# A nanobody against the toxin RelE

The surface that this nanobody covers on the addiction module toxin RelE has two parts. One is a short strand, with its flanking loops, near the start of the chain. The other is a helical face where hydrophobic side chains lie among charged and polar ones.

The target sequence is: MNEKPYNIEIPDRLQKVFDKLKSRNISLHRAVMKKILQTAENPGIGKPMRNVLKGKRRVHIGHFVLFYTIEEDKHRVVFLKFLHHDDAYRMF

The starting nanobody sequence is: QLQLVESGGGLVQAGGSMRLSCAASGSITGYMIGWHRQAPGKQRELVAAILARTTYYDDSVKGRFTISRDNTKNTVYLQMNSLKVEDTAVYYCARYNVRRDEWDYWGQGTQVTVSS

Here is the predicted structure of the unmutated complex.
């Protein structure tokens, strides 16, 4: 039995990143959108973050990482950033 | 179980406009919804899709058709402008099933007929 997927929130800044990706790399854009759908259906598929990023989670799309958080009280996943793996390492 | 019901089809002259509605039985905020069409003797083809604020269009309708959603009414719309005879088809809405990489929960369809 499928539960309702979580609501999806994509902030304006991240939406602009995805819009550029759609025009420049449609294959990666499609992979990102599929991962967003998978995450909305099961937010637990991402790995939890530790230390200063505790409460946030991540999923991988190729060499890129999509960060998000879960707002259980609103049944909502909030996507935060989409970064190349090398750049994501620098943020921690 | 999600149910999708199409409405708004009919007869329209070439160059005209029409808006189709896809009413859902429940929340659609976590789904990708797509409009498809099937002309007689042809395979069903994806026309447009929407996920959150991201939209996709087949090249044959880009610039003429606009997909949109109203989450408070659980409805997805297809605004069709500058209609051509080749747009004649039964139009269906469906949900993209990411696990199976296929579309499901197909509605019964609404006929759009464009006369010259």
């Amino acid at each position: 039995m499928n539960e309702k997927p979580y609501n999806i929130e994509i902030p304006d800044r991240l939406q602009k990143v995805f819009d550029k990706l759609k025009s420049r790399n449609i294959s990666l854009h499609r992979a990102v959108m599929k991962k967003i759908l998978q995450t909305a259906e099961n937010p637990g598929i991402g790995k939890p973050m530790r230390n200063v990023l505790k409460g946030k989670r991540r999923v991988h799309i190729g060499h890129f990482v999509l960060f998000y958080t879960i707002e259980e009280d609103k049944h909502r996943v909030v996507f935060l950033k989409f970064l190349h793996h090398d750049d994501a390492y620098r943020m921690f | 179980q999600l149910q999708l019901v199409e409405s708004g089809g009919g007869l329209v002259q070439a160059g005209g406009s029409m808006r189709l509605s896809c009413a859902a039985s429940g929340s659609i905020t976590g789904y990708m919804i797509g409009w498809h069409r099937q002309a007689p003797g042809k395979q069903r083809e994806l026309v447009a899709a929407i996920l959150a604020r991201t939209t996709y269009y087949d090249d044959s309708v880009k610039g003429r058709f606009t997909i949109s959603r109203d989450n408070t009414k659980n409805t997805v719309y297809l605004q069709m402008n500058s209609l051509k005879v080749e747009d004649t088809a039964v139009y269906y809405c469906a949900r993209y099933n990411v696990r199976r990489d296929e579309w499901d929960y197909w509605g019964q369809g609404t006929q759009v007929t464009v006369s010259s």

Residues are numbered sequentially along each chain, without an antibody numbering scheme. Of the nanobody's three binding loops, CDR1 lies beside the target's Pro5 and Asn7, CDR2 reaches from Ile10 across the helices, and CDR3 covers the stretch from Lys34 to Glu41.

All structures and outcomes here are computed, with no assay behind them. Each design in this ranked series adds one mutation to the working design, the best so far, and is compared with it.

## CDR3 and the target's Glu41

W103Y replaces the binder's Trp103, a CDR3 residue with no consistent target contact. The predicted outcome is a large gain of affinity, and W103Y joins the working design. Tyr103 makes no consistent contact either, but the binder's Arg95 gains a salt bridge to the target's Glu41, and its Arg53 now packs against the target's Asp12. The benefit is probably indirect, with the smaller ring letting CDR3 settle differently.

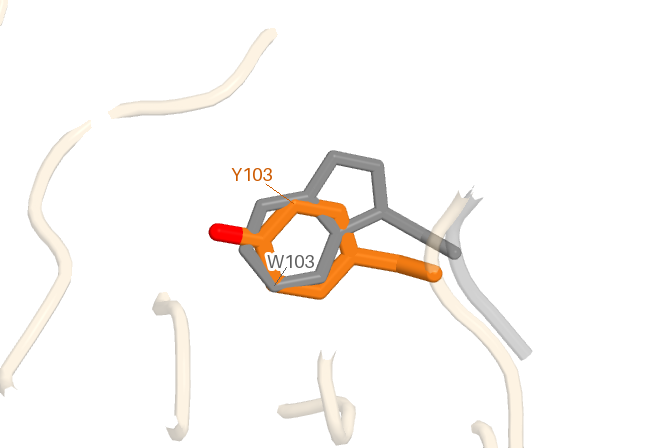
W103Y, with the old side chain gray and the new one orange; target residues, blue in these close-ups, are too distant to appear here. Dashes in these pictures mark polar contacts in a single prediction; a bond that most other predictions lack is treated as absent in the text.

R99E reverses the charge of the binder's Arg99, which also forms a salt bridge with the target's Glu41. Its effect on predicted binding, judged against the working design, is a large reduction. The nanobody can no longer be placed reliably on the target, plausibly because two repelling carboxylates replace an attractive pair.

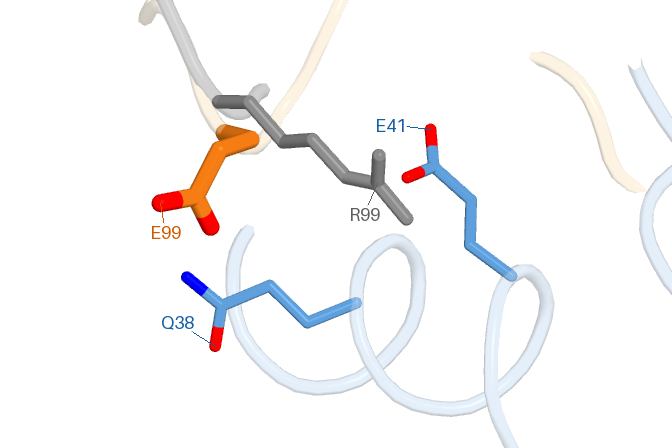
R99E laid onto the earlier design's pose, beside the target's Gln38 and Glu41.

## CDR2 along the helices

R53W changes the binder's Arg53, which on the target hydrogen bonds to the Ile10 backbone, forms a salt bridge with Asp12, and lies against Asp12 and Gln15. Should the binder carry R53W, its affinity is predicted to fall sharply. No dependable bound arrangement emerges. A broad, rigid indole may not fit where a slender, flexible chain does.

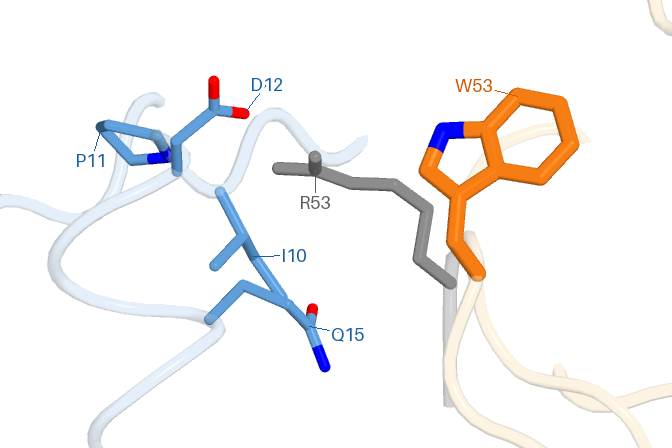
R53W superimposed on the earlier pose, with the target's Ile10, Pro11, Asp12 and Gln15.

Y56D replaces the binder's Tyr56, which rests against the target's His29 and hydrogen bonds to it. The predicted outcome is a loss of affinity. Asp56 gives up both contacts and forms a salt bridge with the target's Arg30 instead. Charged groups pay a price for shedding water, so the new pair may be worth less than a ring that both packs and hydrogen bonds.

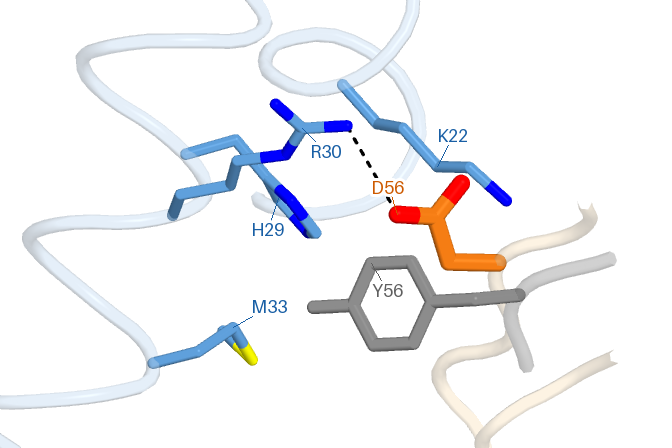
Y56D among the target's Lys22, His29, Arg30 and Met33.

R53H puts an imidazole in place of the binder arginine that meets the target's Ile10, Asp12 and Gln15. The effect on modelled binding is a large reduction, and the binder's placement becomes uncertain. Histidine is much smaller than tryptophan, so the shared difficulty may be the stiff ring more than sheer size.

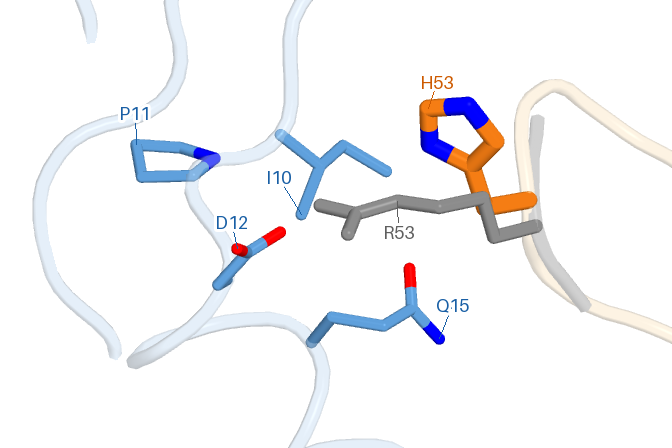
R53H near the target's Ile10, Pro11, Asp12 and Gln15.

## Around the target's strand

Y31F removes the hydroxyl from the binder's Tyr31, a CDR1 residue that sits against the target's Pro5. Should the binder carry Y31F, its affinity is expected to drop steeply. Phe31 still meets the proline, while the salt bridge between the binder's Arg95 and the target's Glu41 disappears. The hydroxyl seems to matter, but the local contacts do not explain why.

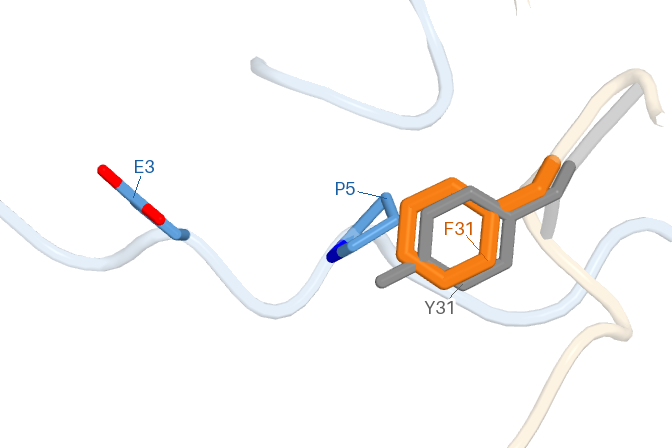
Y31F beside the target's Glu3 and Pro5.

T29Q lengthens the binder's Thr29, which packs against and hydrogen bonds to the target's Asn7, and shares a backbone hydrogen bond with the target's Ile8. The predicted outcome is a gain of affinity, so the working design now carries T29Q as well as W103Y. Gln29 keeps the packing and the backbone bond but loses the hydrogen bond to Asn7. No new contact accounts for the gain; an unbranched, flexible stem may simply sit more comfortably here.

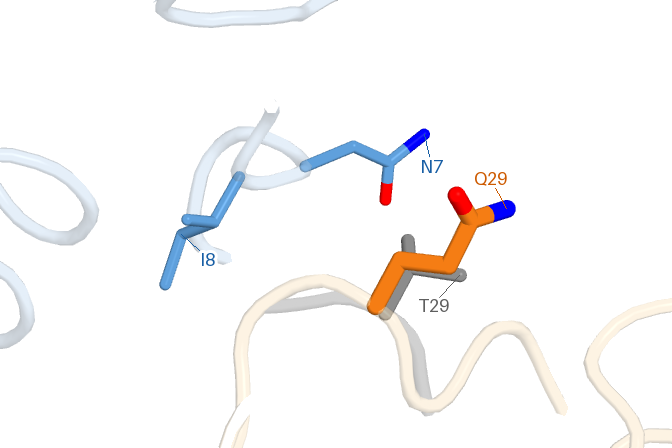
T29Q alongside the target's Asn7 and Ile8.

A52G removes the methyl group of the binder's Ala52, a CDR2 residue that only grazes the target's Ile10. Judged against the updated working design, the effect on predicted binding is a large reduction. No well-defined complex results. Glycine allows many more backbone conformations, so alanine may matter chiefly for holding CDR2 in shape.

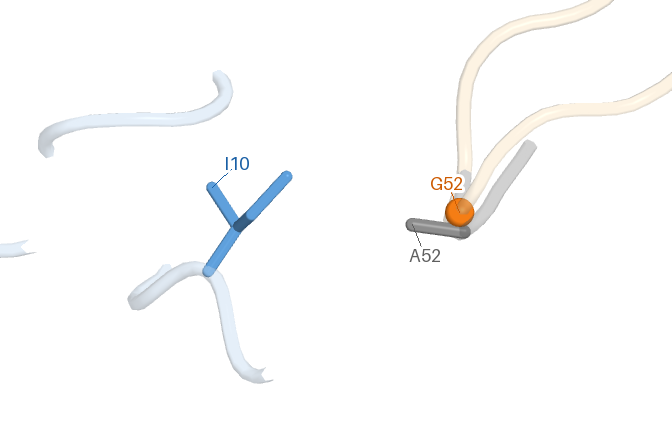
A52G laid onto the earlier pose, next to the target's Ile10.

Q29Y places an aromatic ring at the binder's Gln29, which lies against the target's Asn7 and pairs with the backbone of Ile8. With this mutation, affinity is predicted to fall a long way. Tyr29 still touches Asn7, but the backbone bond is gone. The binder also loses Arg53's packing with the target's Asp12, Thr54's packing with Met33, and Arg95's salt bridge to Glu41. Such scattered losses suggest that the ring shifts the whole nanobody.

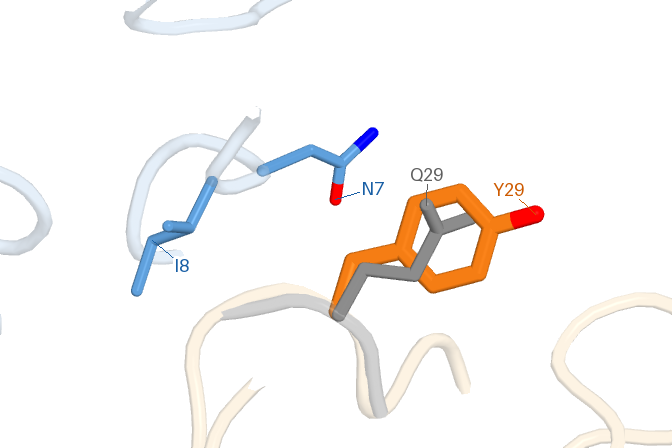
Q29Y with the target's Asn7 and Ile8.

S27W enlarges the binder's Ser27, a CDR1 residue that hydrogen bonds to the target's Asn7. The predicted outcome is a large loss of affinity. Trp27 lies against the target's Lys4, Asn7 and His75 but lacks that hydrogen bond. The backbone bond from the binder's Gln29 to the target's Ile8 also breaks, as do the salt bridges of the binder's Arg95 and Asp101. Making room for the indole apparently costs more than its packing returns.

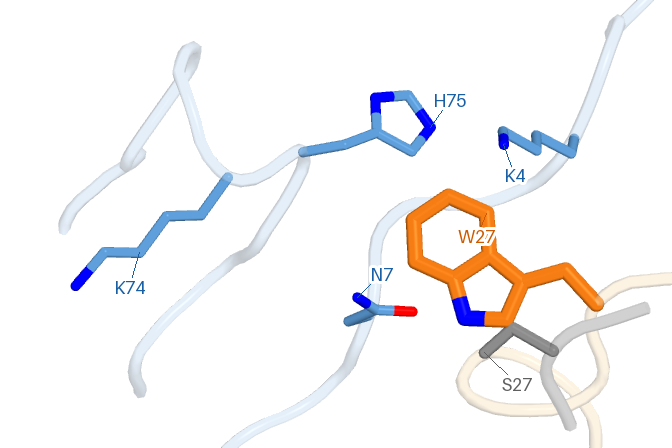
S27W among the target's Lys4, Asn7, Lys74 and His75.

## The helical surface at Asp12, Lys34 and Leu37

R53Q puts a neutral amide at the binder's Arg53, the partner of the target's Ile10, Asp12 and Gln15. The effect on predicted binding is about neutral, and the working design keeps arginine. Gln53 retains only the packing against Gln15, so the salt bridge and the bond to the target backbone appear dispensable. Taken with tryptophan and histidine, this suggests that a flexible polar chain matters more here than a positive charge.

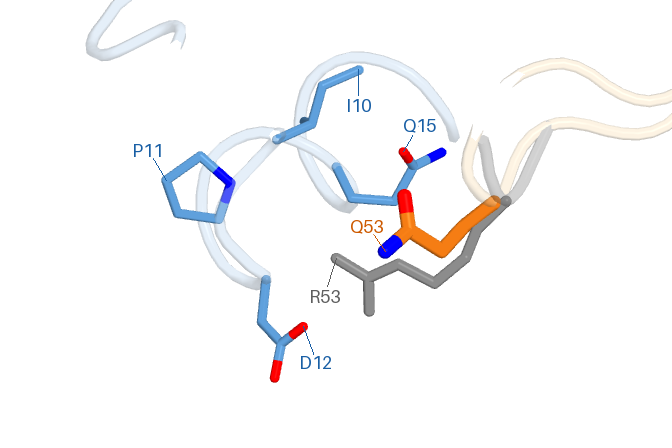
R53Q facing the target's Ile10, Pro11, Asp12 and Gln15.

D101R reverses the charge of the binder's Asp101, which forms a salt bridge from CDR3 to the target's Lys34. Should the binder carry D101R, its computed affinity falls sharply. The prediction settles on no reliable binding mode. A long, positive side chain probably repels the lysine that aspartate attracts.

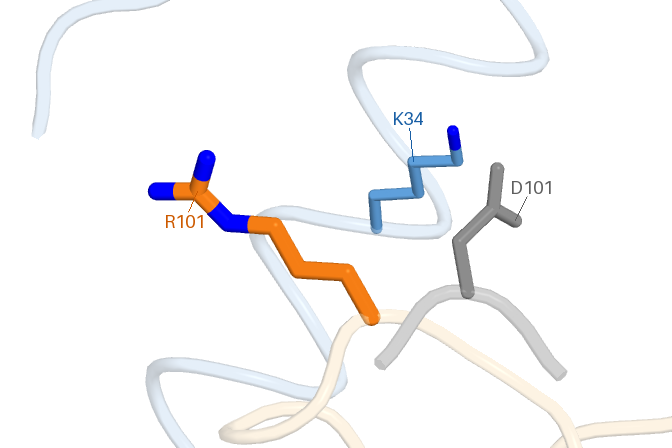
D101R beside the target's Lys34.

Y96L exchanges the ring of the binder's Tyr96, in CDR3 against the target's Leu37, for a branched aliphatic chain. The predicted outcome is a large loss of affinity, with no trustworthy placement of the binder. Hydrophobicity alone seems insufficient, and tyrosine's reach, flat face or hydroxyl may be needed.

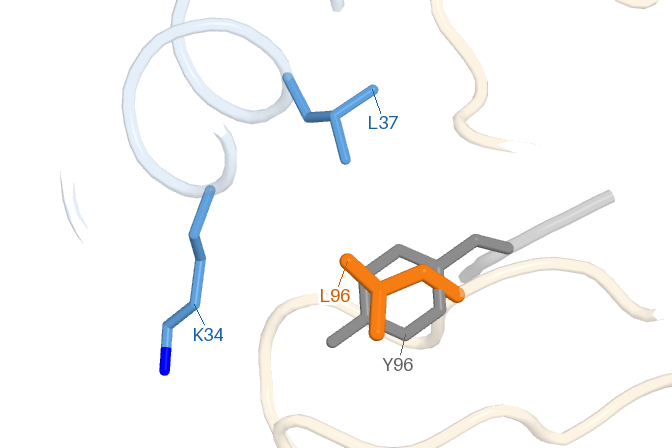
Y96L near the target's Lys34 and Leu37.

## Where the binder's backbone meets the target

G30N adds a side chain to the binder's Gly30 in CDR1, which brushes the target's Pro5, Tyr6, Asn7, Ile8, Leu37 and Ala40. The effect on modelled binding is a large reduction. Asn30 packs against Pro5 and hydrogen bonds to its backbone. The binder's Gln29 gains a hydrogen bond to the target's Asn7 but loses its backbone bond with Ile8. The binder's Ser27 also releases Asn7, and its Arg53 stops packing against the target's Asp12. Glycine probably permits a close approach that asparagine obstructs.

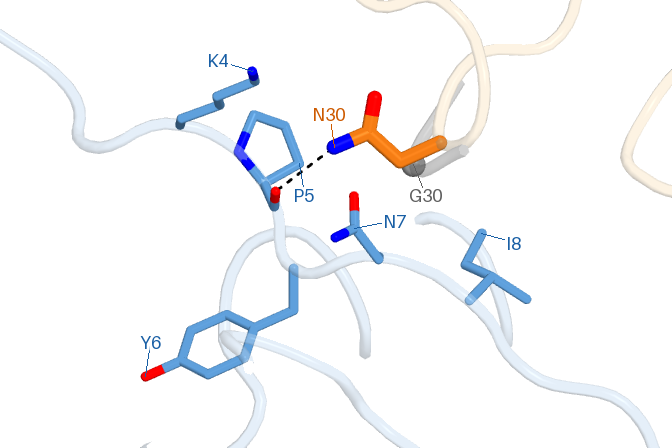
G30N along the target's Lys4, Pro5, Tyr6, Asn7 and Ile8.

T55E introduces a negative charge at the binder's Thr55 in CDR2, whose backbone hydrogen bonds to the target's Lys22. Should the binder carry T55E, its affinity is expected to hold roughly steady, so the mutation is not carried forward. Glu55 keeps the bond and adds no salt bridge, while the neighbouring Thr54 loses its packing with the target's Met33. A backbone contact plausibly depends little on the side chain.

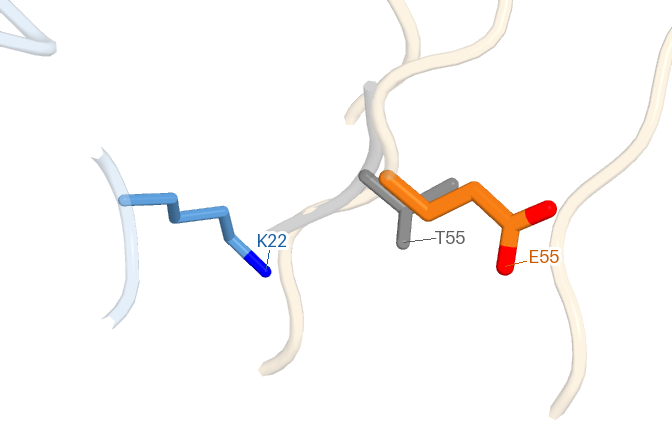
T55E next to the target's Lys22.

## Around the target's Met33 and Leu37

Y96V puts a short, branched side chain where the binder's Tyr96 covers the target's Leu37. The predicted outcome is a large loss of affinity, and the bound arrangement is uncertain. Valine and leucine fare alike, supporting the inference that a smaller aliphatic group cannot stand in for this tyrosine.

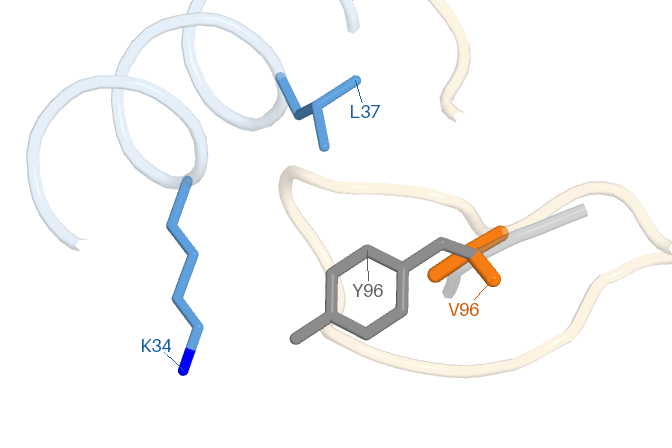
Y96V superimposed on the earlier pose, with the target's Lys34 and Leu37.

T54H changes the binder's Thr54 in CDR2, which hydrogen bonds to the target's Gln15 and rests against Met33. Judged against the working design, the effect on predicted binding is a large reduction. No convincing complex emerges. Although histidine can form hydrogen bonds, its ring may be too bulky for a site that suits threonine's compact hydroxyl and methyl.

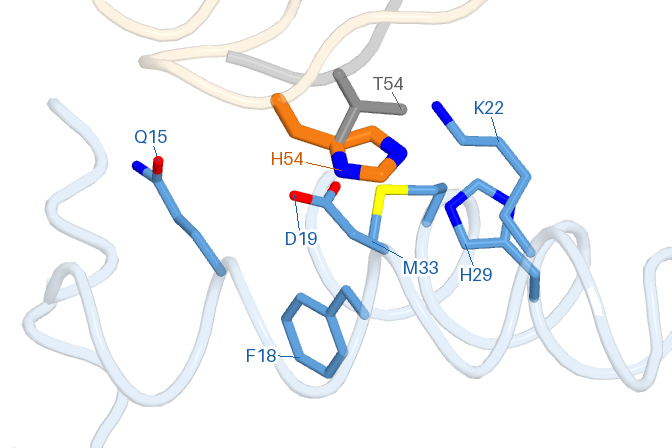
T54H among the target's Gln15, Phe18, Asp19, Lys22, His29 and Met33.

T55Q gives a longer, neutral side chain to the binder's Thr55, which meets the target's Lys22 through its backbone. With T55Q, affinity is predicted to stay about level, and threonine remains in the working design. As with glutamate, the backbone bond survives while the binder's Thr54 loses contact with the target's Met33. Charge seems to make little difference at this position.

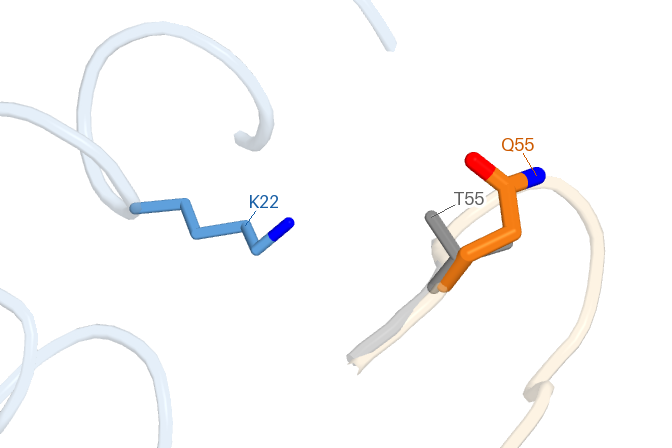
T55Q beside the target's Lys22.

T54A trims the binder's Thr54, the partner of the target's Gln15 and Met33, to a methyl group. The predicted outcome is a large loss of affinity, with no reliable position for the binder. Since both histidine and alanine fare poorly, the site probably needs a small side chain that can hydrogen bond. Both designs at binder position 55 lose the Met33 contact at little cost, which hints that the bond to Gln15 matters more.

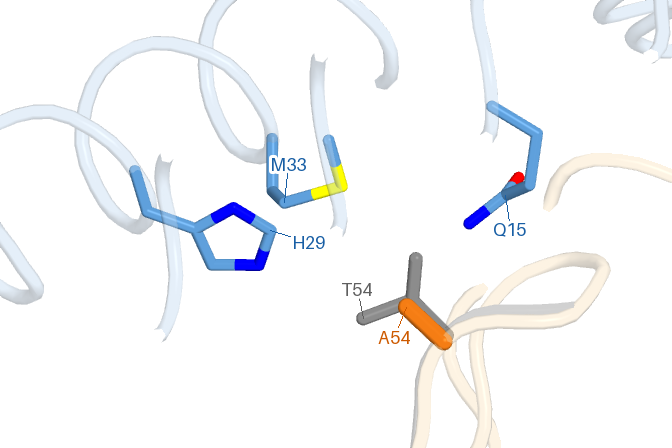
T54A laid onto the earlier pose, with the target's Gln15, His29 and Met33.

## The interface as a whole

The best design in the series carries W103Y and T29Q, and its predicted binding is far better than that of the starting nanobody. Its interface is modelled with confidence.

Its sequence is: QLQLVESGGGLVQAGGSMRLSCAASGSIQGYMIGWHRQAPGKQRELVAAILARTTYYDDSVKGRFTISRDNTKNTVYLQMNSLKVEDTAVYYCARYNVRRDEYDYWGQGTQVTVSS

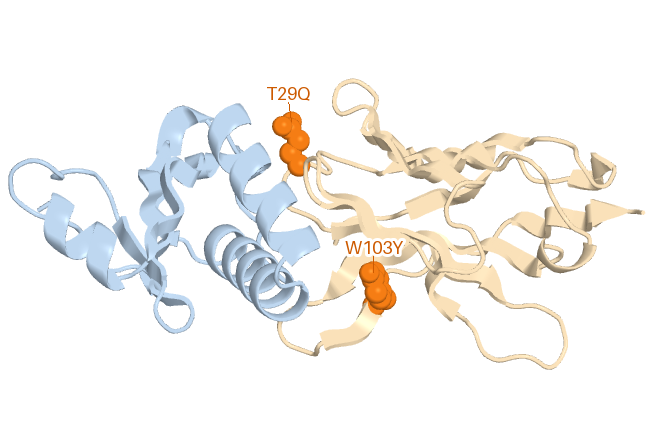
The final complex, with the target pale blue, the binder pale orange, and the side chains changed by T29Q and W103Y as orange spheres.

Along the target's strand, the predictions favor a close-fitting CDR1: a small hydrogen-bonding Ser27, a flexible Gln29, glycine at 30, and Tyr31 with its hydroxyl. Tryptophan at 27, tyrosine at 29 and asparagine at 30 are disfavored, and each removes the backbone bond to the target's Ile8.

In CDR2 they favor alanine over glycine at 52, a flexible arginine or glutamine rather than a ring at 53, a compact Thr54 bonded to the target's Gln15, and Tyr56 against the target's His29. Binder position 55 tolerates threonine, glutamate or glutamine.

In CDR3 they favor Tyr96 over smaller aliphatic residues against the target's Leu37, and tyrosine over tryptophan at 103, away from direct contact. The binder's Met32, Leu51 and Val98 also cover that leucine, though no mutation tests them. Around this hydrophobic patch, the predictions favor complementary charges, with the binder's Arg95 and Arg99 facing the target's Glu41 and its Asp101 facing Lys34, and they weigh heavily against reversing the charge at 99 or 101.